The target was a bacterial kinase, possibly just one of its domains.

Target sequence: MLYRFAHKTGSYGVSVIEEDDNQVLVQIEQVIKHPKQGDLHHPNETKNVFFHERKALSQFEKRYTSKSKLRTFNVEELDYIQSLQIAITNLENKLKEENTEHANCSLANLAQLKKDYSIQYKQNFE

Starting nanobody (VHH), numbered sequentially along the chain: EVQLVESGGGVVQPGGSLRLSCVASRIISPNAVMAWYRQTPGNQRDWLATIVTPTLFLYADSVKGRFTVSRDNAKNTVYLQMNSLRPEDTALYYCRDYFHDYWGQGTLVTVSS

Predicted structure:
Amino acid sequence: MLYRFAHKTGSYGVSVIEEDDNQVLVQIEQVIKHPKQGDLHHPNETKNVFFHERKALSQFEKRYTSKSKLRTFNVEELDYIQSLQIAITNLENKLKEENTEHANCSLANLAQLKKDYSIQYKQNFE
Amino acid sequence: EVQLVESGGGVVQPGGSLRLSCVASRIISPNAVMAWYRQTPGNQRDWLATIVTPTLFLYADSVKGRFTVSRDNAKNTVYLQMNSLRPEDTALYYCRDYFHDYWGQGTLVTVSS
């Protein structure tokens, strides 16, 4: 069974690996929303900030969280790679419609991340 | 506001074929991620296929090799070609626009003798 798990500006489908009274250890199985690019403390800004590349959490990466932050959702029959391809493409399409300076910087970051994902997962993200 | 309208459903014998269409009421991005789902009564919607990019198409294992998704941007339409239909393919079929998170009303496919 997978749960929805938000981490910074990204959203993920996760499985529960371990749990105790107050914590659960979750494992990343799907990407639902790819993280936004740039500085989280200065959203939508490009000047006078370091414009961070922000990777999606990796396949099978583990994180601690509280039970209360996990929500059920309809699990789609998608593996991690398929979900990442959909999530990054959907973010790119939204950014192309915005056509702001922040969106263009974000698209440049995503172009580099697609190269990084292609190496990491040995599959063409383009 | 975009509305999606599915069509092409009907009654067909096992082993038959149907082509479903999904027409958007307004022009959507030619690169929009578009998908097909189906639903039987009392169950959640099952994912079938997604057009991610013009060259990347994804399919659920249950339909791989039998169903083909495609799009015609000039007609603002997405298609689902269904071949080798089985009784378990009987369902209400929906298309989805991931950009706006819109769903259609569905078109009914019945596969029976």

All structures and binding effects described here came from computation, not from measurement.

## Mutant 1

Leu56Asp + Leu58Arg put charges at two CDR2 positions. Leu56 had rested on the target's Gln85, and Leu58 on its Gln82 and Ile86. Looking at this pair, the predicted binding verdict was strongly unfavorable. No reliable complex emerged, so the starting design remained the running best. The leucines probably covered a patch of target helix where charged groups would shed water with little in return.

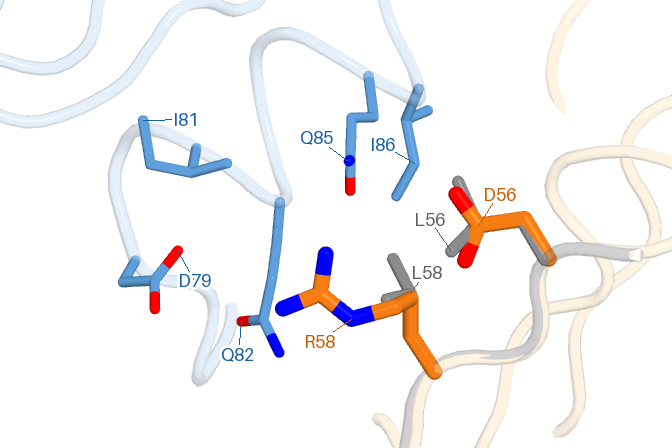
Leu56Asp + Leu58Arg overlaid on the earlier pose near the target's Gln82, Gln85 and Ile86, with old side chains gray, new ones orange and target residues blue. The close-ups each come from a single predicted structure, whose polar contacts are dashed; only those that persist from model to model count as bonds in the text.

## Mutant 2

Asn31Tyr + Leu58His changed CDR1, where Asn31 made a backbone hydrogen bond to the target's Asn93, and replaced the leucine touching target Gln82 and Ile86. Under these edits, predicted affinity moved downward, and both were dropped. Tyr31 kept the backbone bond. His58 still touched Gln82 and hydrogen-bonded to target Gln85, but left Ile86. Trading a nonpolar contact for a polar one may have been costly, though neither edit was tested alone.

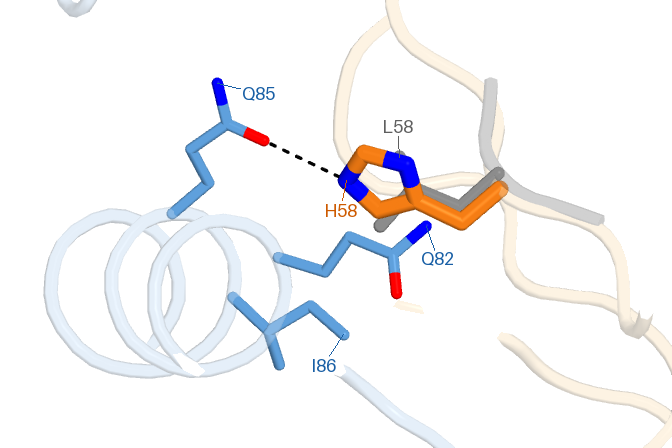
Leu58His beside the target's Gln82, Gln85 and Ile86.

## Mutant 3

Asn31Tyr + Leu56Tyr placed aromatic rings at the residue bonded to target Asn93 and the one lying against target Gln85. On this prediction, the pair would make binding much weaker, so the running best stood. The binder had no convincing placement. Because Tyr31 had been compatible with a defined complex in mutant 2, suspicion fell on Tyr56, perhaps too bulky for the leucine's place.

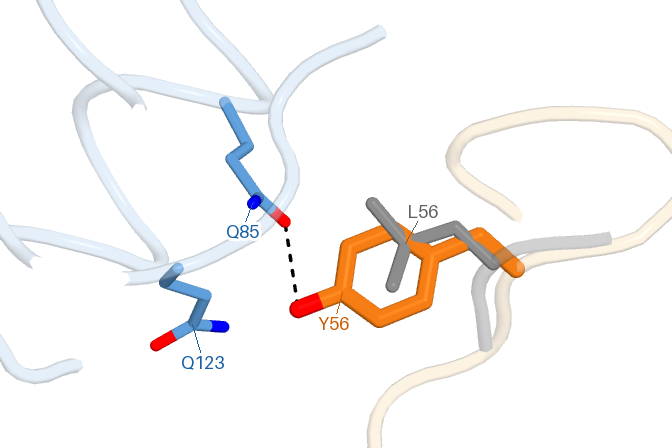
Leu56Tyr with the target's Gln85 and Gln123.

## Mutant 4

Tyr59Met + Tyr98Thr + Phe99Leu removed three rings. Tyr59 in CDR2 had only grazed target Gln82. In CDR3, Tyr98 had packed against target Ile86, and Phe99 against target Asn93, Lys94 and Glu97. With these three edits, predicted binding held about level, and the starting design was kept.

Met59 made no lasting contact. Thr98 hydrogen-bonded to target Asn90, Leu99 lay against Asn90, Asn93 and Lys94, and the binder's Val33 also reached Asn90. These gains may have offset the packing lost with the rings.

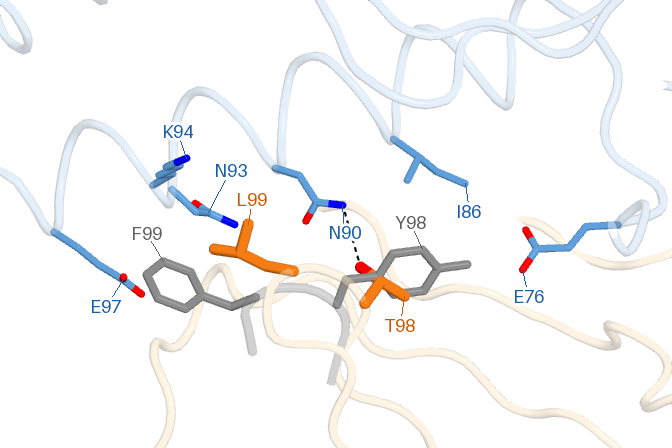
Tyr98Thr + Phe99Leu among the target's Ile86, Asn90, Asn93, Lys94 and Glu97.

## Mutant 5

Tyr98Ala + Phe99Leu shortened the CDR3 residues that had covered target Ile86 and the stretch from Asn93 to Glu97. Due to this pair, the modelled interaction was badly undermined, and it was set aside. No dependable pose was found. Mutant 4 had tolerated Leu99, which pointed to Ala98: it offered neither tyrosine's broad surface nor threonine's hydroxyl. The two mutants also differed at position 59, however.

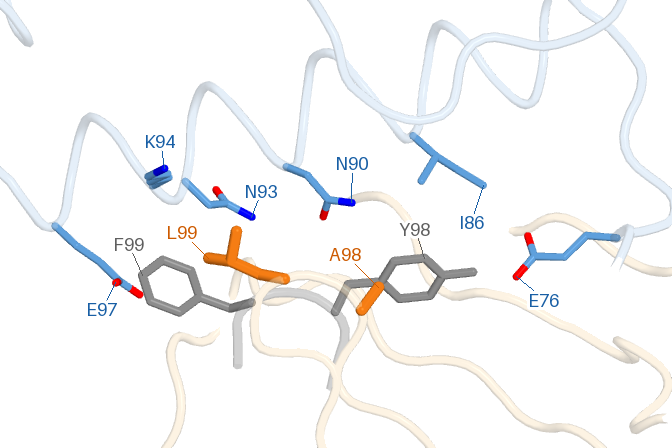
Tyr98Ala + Phe99Leu near the target's Ile86, Asn90, Asn93 and Lys94.

## Mutant 6

Leu56Asn + Phe99Gln swapped in amides for the leucine on target Gln85 and the phenylalanine on target Asn93, Lys94 and Glu97. Looking at these edits, the computed verdict on binding was heavily unfavorable, and neither was kept. The complex was too uncertain to read contacts from. Although those target residues are polar, their side chains have carbon stems that may pack better against hydrocarbon than against amides.

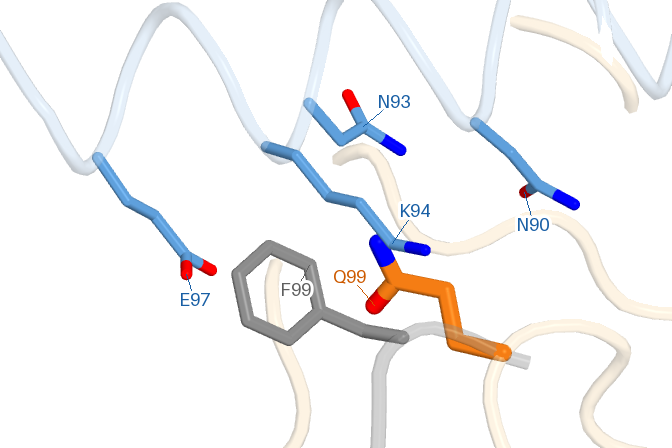
Phe99Gln facing the target's Asn90, Asn93, Lys94 and Glu97.

## Mutant 7

Val33Pro + Thr53Asn + Phe57Leu altered CDR1 and CDR2. Val33 had packed on target Thr89, Thr53 had just brushed it, and Phe57 had no consistent target contact. Under this trio, expected affinity moved sharply downward, leaving the running best unchanged. No trustworthy arrangement appeared. Proline restricts the backbone and lacks an amide hydrogen, so it may have distorted the end of CDR1.

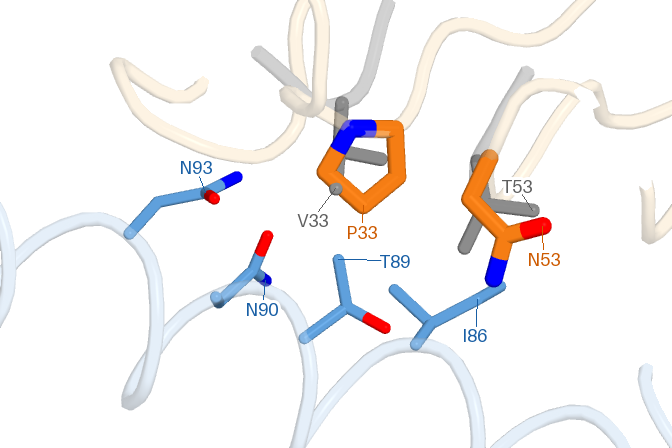
Val33Pro + Thr53Asn near the target's Ile86, Thr89, Asn90 and Asn93.

## Mutant 8

Val33Pro + Thr53Asn changed the same two neighbors of target Thr89 while leaving the binder's Phe57 in place. On this prediction, the two edits would make binding far weaker, and they were discarded. The pose was again unresolved, so Phe57Leu was not needed for the loss. Proline remained a plausible cause, but its effect could not be separated from that of Asn53.

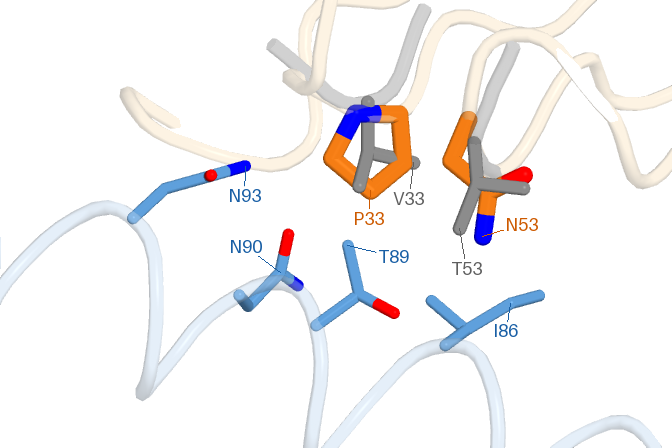
Val33Pro + Thr53Asn with the target's Thr89 and neighboring Ile86 and Asn90.

## Mutant 9

Asn31Trp + Leu58Ile + Phe99Leu touched all three loops. The old residues had supplied, respectively, the backbone bond to target Asn93, packing on Gln82 and Ile86, and packing on Asn93, Lys94 and Glu97. For this combination, predicted binding improved, and it became the running best.

Trp31 retained the backbone bond, and Ile58 kept both of leucine's partners. Leu99 covered Asn93 and Lys94, while the binder's His100 gained a hydrogen bond to target Glu97. The smaller residue at 99 may have made room for that bond, but no single edit could be credited.

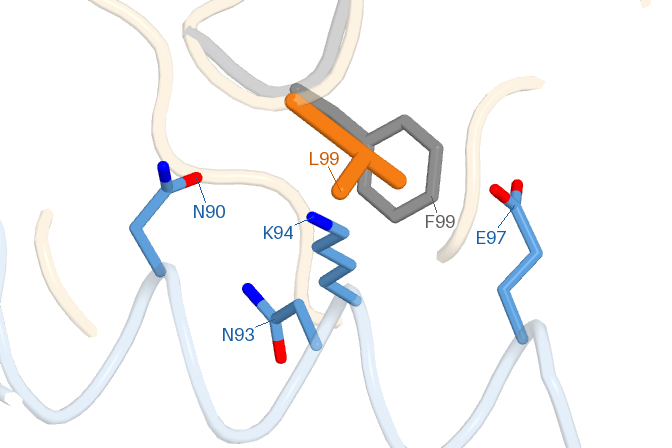
Phe99Leu against the target's Asn90, Asn93, Lys94 and Glu97.

## Mutant 10

Val33Leu + Thr50Trp + His100Tyr enlarged three residues. Val33 had sat on target Thr89, Thr50 in CDR2 had sat on target Ile86, and His100 had bonded to target Glu97. Due to these edits, the predicted interaction was severely undermined, and mutant 9 stayed the running best. No credible complex was obtained. Tryptophan may have overfilled the space beside Ile86, with leucine possibly adding to the crowding.

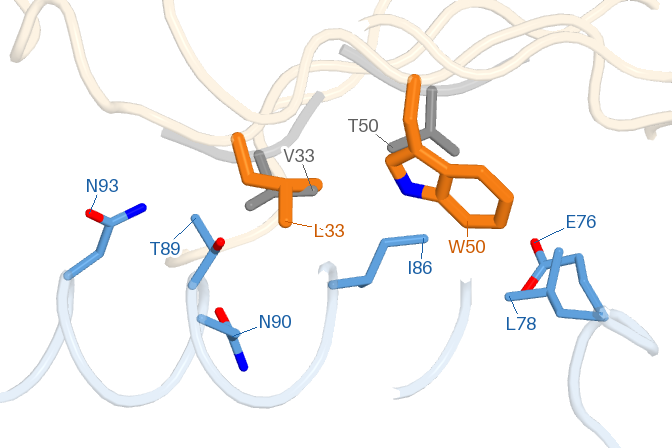
Val33Leu + Thr50Trp near the target's Leu78, Ile86 and Thr89.

## Mutant 11

Trp31Asn + Leu99Lys restored the original residue at the backbone bond to target Asn93 and replaced the leucine on target Asn93 and Lys94. Looking at this pair, the predicted verdict was very unfavorable, so it was not carried forward. The binder found no well-defined position. Asn31 had been workable in the starting design, making Lys99 the likelier problem, since it put a positive charge beside the target's Lys94.

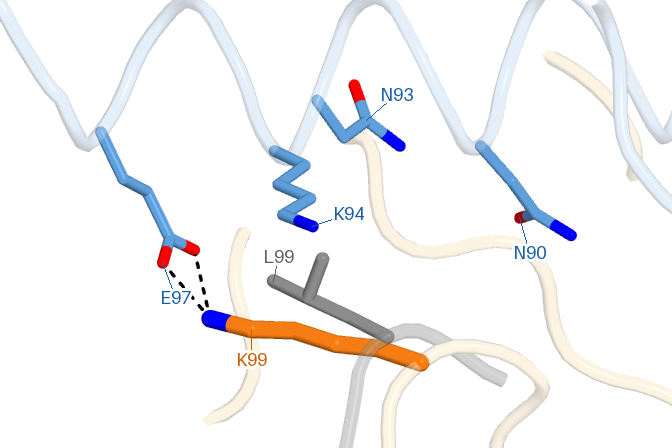
Leu99Lys near the target's Asn93, Lys94 and Glu97.

## Mutant 12

Val33Ile + His100Tyr replaced the valine on target Thr89 and the histidine bonded to target Glu97. Under these edits, computed affinity moved upward, giving a new running best.

Ile33 spanned the target's Ile86, Thr89 and Asn90, while the binder's Thr50 eased off Ile86. Tyr100 only skimmed Glu97. The contacts suggested that isoleucine mattered more, extending valine's reach while keeping its branch next to the backbone, but the edits were not separated. Tyr100's presence here also suggested that mutant 10's trouble lay at position 33 or 50.

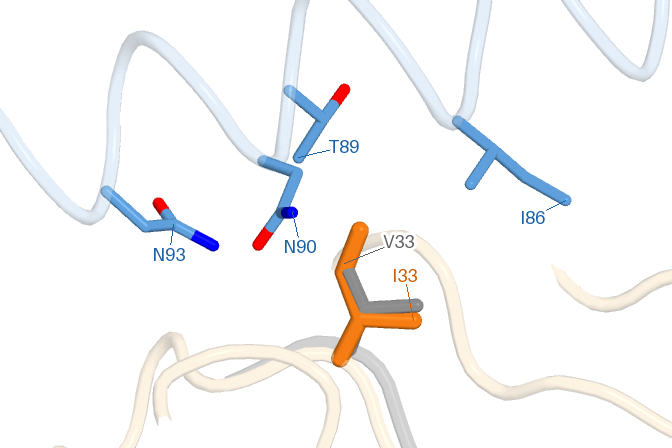
Val33Ile beside the target's Ile86, Thr89 and Asn90.

## Mutant 13

Arg96Leu + Tyr98Gly + Tyr100Trp reworked CDR3. Arg96 had formed a salt bridge with target Glu76, Tyr98 had packed on target Ile86, and Tyr100 had lightly touched target Glu97. On this prediction, the set would make binding much weaker, and mutant 12 remained the running best. No pose could be trusted. Leucine could not pair with Glu76 and glycine had no side chain to cover Ile86, so two anchors were probably lost together.

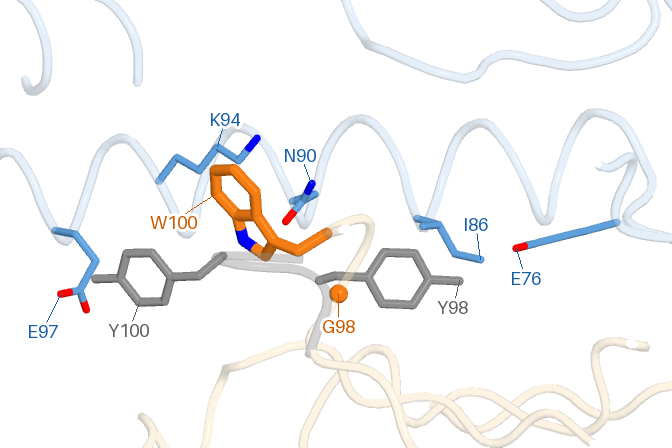
Tyr98Gly + Tyr100Trp superimposed on the earlier pose near the target's Ile86, Asn90 and Glu97.

## Mutant 14

Ile58Phe + Arg96Tyr + Tyr98Ala changed the isoleucine on target Gln82 and Ile86, the arginine paired with target Glu76, and the tyrosine on Ile86. With this trio, expected binding worsened greatly, and all three edits were dropped. The placement of the binder was unreliable. As in mutant 13, losing the charge at 96 and most of the side chain at 98 could explain the result, leaving Phe58's role unclear.

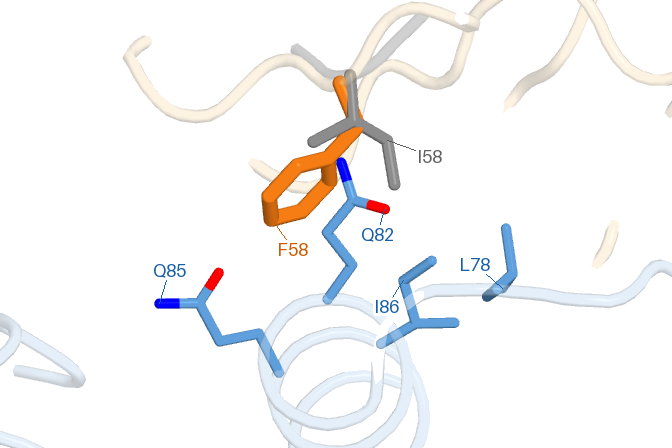
Ile58Phe among the target's Leu78, Gln82, Gln85 and Ile86.

## Mutant 15

Thr50Ile + Thr53Arg replaced two CDR2 threonines that were making only glancing contact, with target Ile86 and Thr89 respectively. Due to this pair, the modelled interaction was greatly reinforced, and it became the running best.

Ile50 still hardly met Ile86. Arg53 hydrogen-bonded to target Gln85 and the backbone of Asn124, and packed against Phe125. In the binder's framework, Gln44 and Trp47 gained bonds to the backbone of target Val75 and Glu77 respectively. Trp47 stopped packing on target Glu76, and the binder's Ile58 left Ile86. Arginine's length and hydrogen-bond donors probably helped by reaching the target's C-terminal loop, although a contribution from Ile50 could not be excluded.

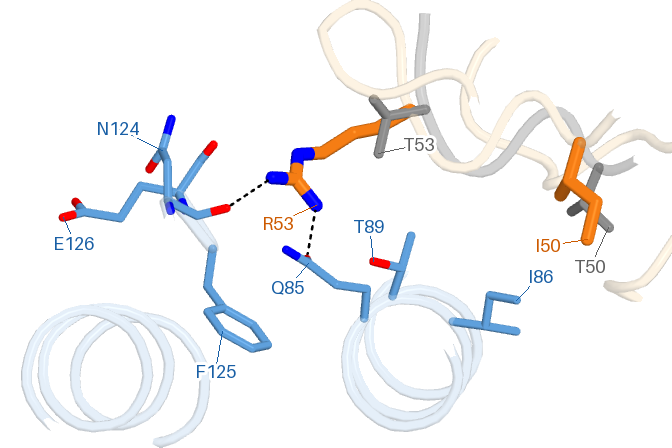
Thr50Ile + Thr53Arg with the target's Gln85, Ile86, Thr89, Asn124 and Phe125.

## Mutant 16

Arg96Gly + Leu99Glu replaced the arginine bridging to target Glu76 and the leucine now lying on target Asn93, Lys94 and Glu97. Looking at these edits, the predicted binding verdict was strongly unfavorable, and the running best was retained.

Glu99 formed a salt bridge with target Lys94 and a hydrogen bond to Asn90. The binder's Arg53 added bonds to target Thr89 and the Phe125 backbone, and Ile50 replaced Ile33 against target Ile86. But Gly96 made no stable contact, and the framework's Tyr37 and Gln44 lost their bonds to target Glu76 and Val75. The new polar contacts apparently could not repay a loosened hold on that loop and the loss of leucine's packing.

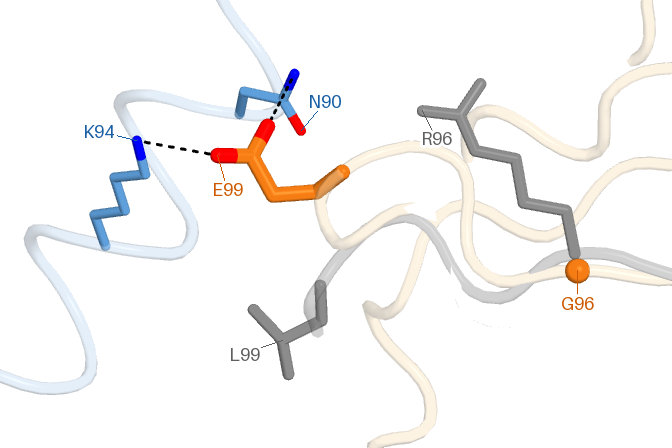
Arg96Gly + Leu99Glu with the target's Asn90 and Lys94, the old binder overlaid on the new pose.

## What the predictions favor

Mutant 15 was the best design overall, with a confidently modelled interface and far stronger predicted binding than the start. It carried Asn31Trp + Val33Ile + Thr50Ile + Thr53Arg + Leu58Ile + Phe99Leu + His100Tyr.

Final sequence: EVQLVESGGGVVQPGGSLRLSCVASRIISPWAIMAWYRQTPGNQRDWLAIIVRPTLFIYADSVKGRFTVSRDNAKNTVYLQMNSLRPEDTALYYCRDYLYDYWGQGTLVTVSS

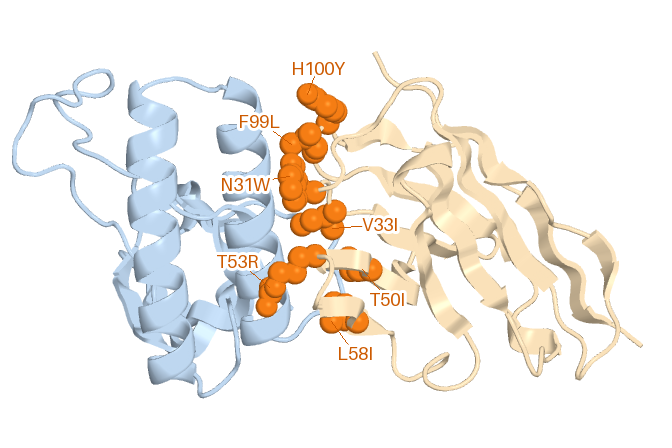
The final complex, with the target pale blue, the binder pale orange and side chains that differ from the start as orange spheres.

Along the target helix from Gln82 to Glu97, the predictions favored mostly nonpolar packing. The binder's Ile33, Val52 and Tyr98 gathered around Ile86, Leu56 and Ile58 covered Gln85 and Gln82, and Leu99 lay across Asn93, Lys94 and Glu97. In the final model, the binder's Trp31 also packed on target Asn93 and Lys96, and Tyr100 hydrogen-bonded to Glu97.

The target's loops favored well-placed polar partners. Glu76 was held by the binder's positively charged Arg96 and by Tyr37, with Gln44 and Trp47 bonding to the backbone nearby. A long hydrogen-bond donor at binder position 53, here arginine, linked target Gln85 to the C-terminal loop.

Since edits always came in groups, the cautions are inferences. The predictions argued against removing Arg96, cutting position 98 down to alanine or glycine, and putting polar or charged side chains at 56, 58 or 99. They also disfavored mutants with proline or leucine at 33, or tryptophan at 50, where isoleucine fitted in both places.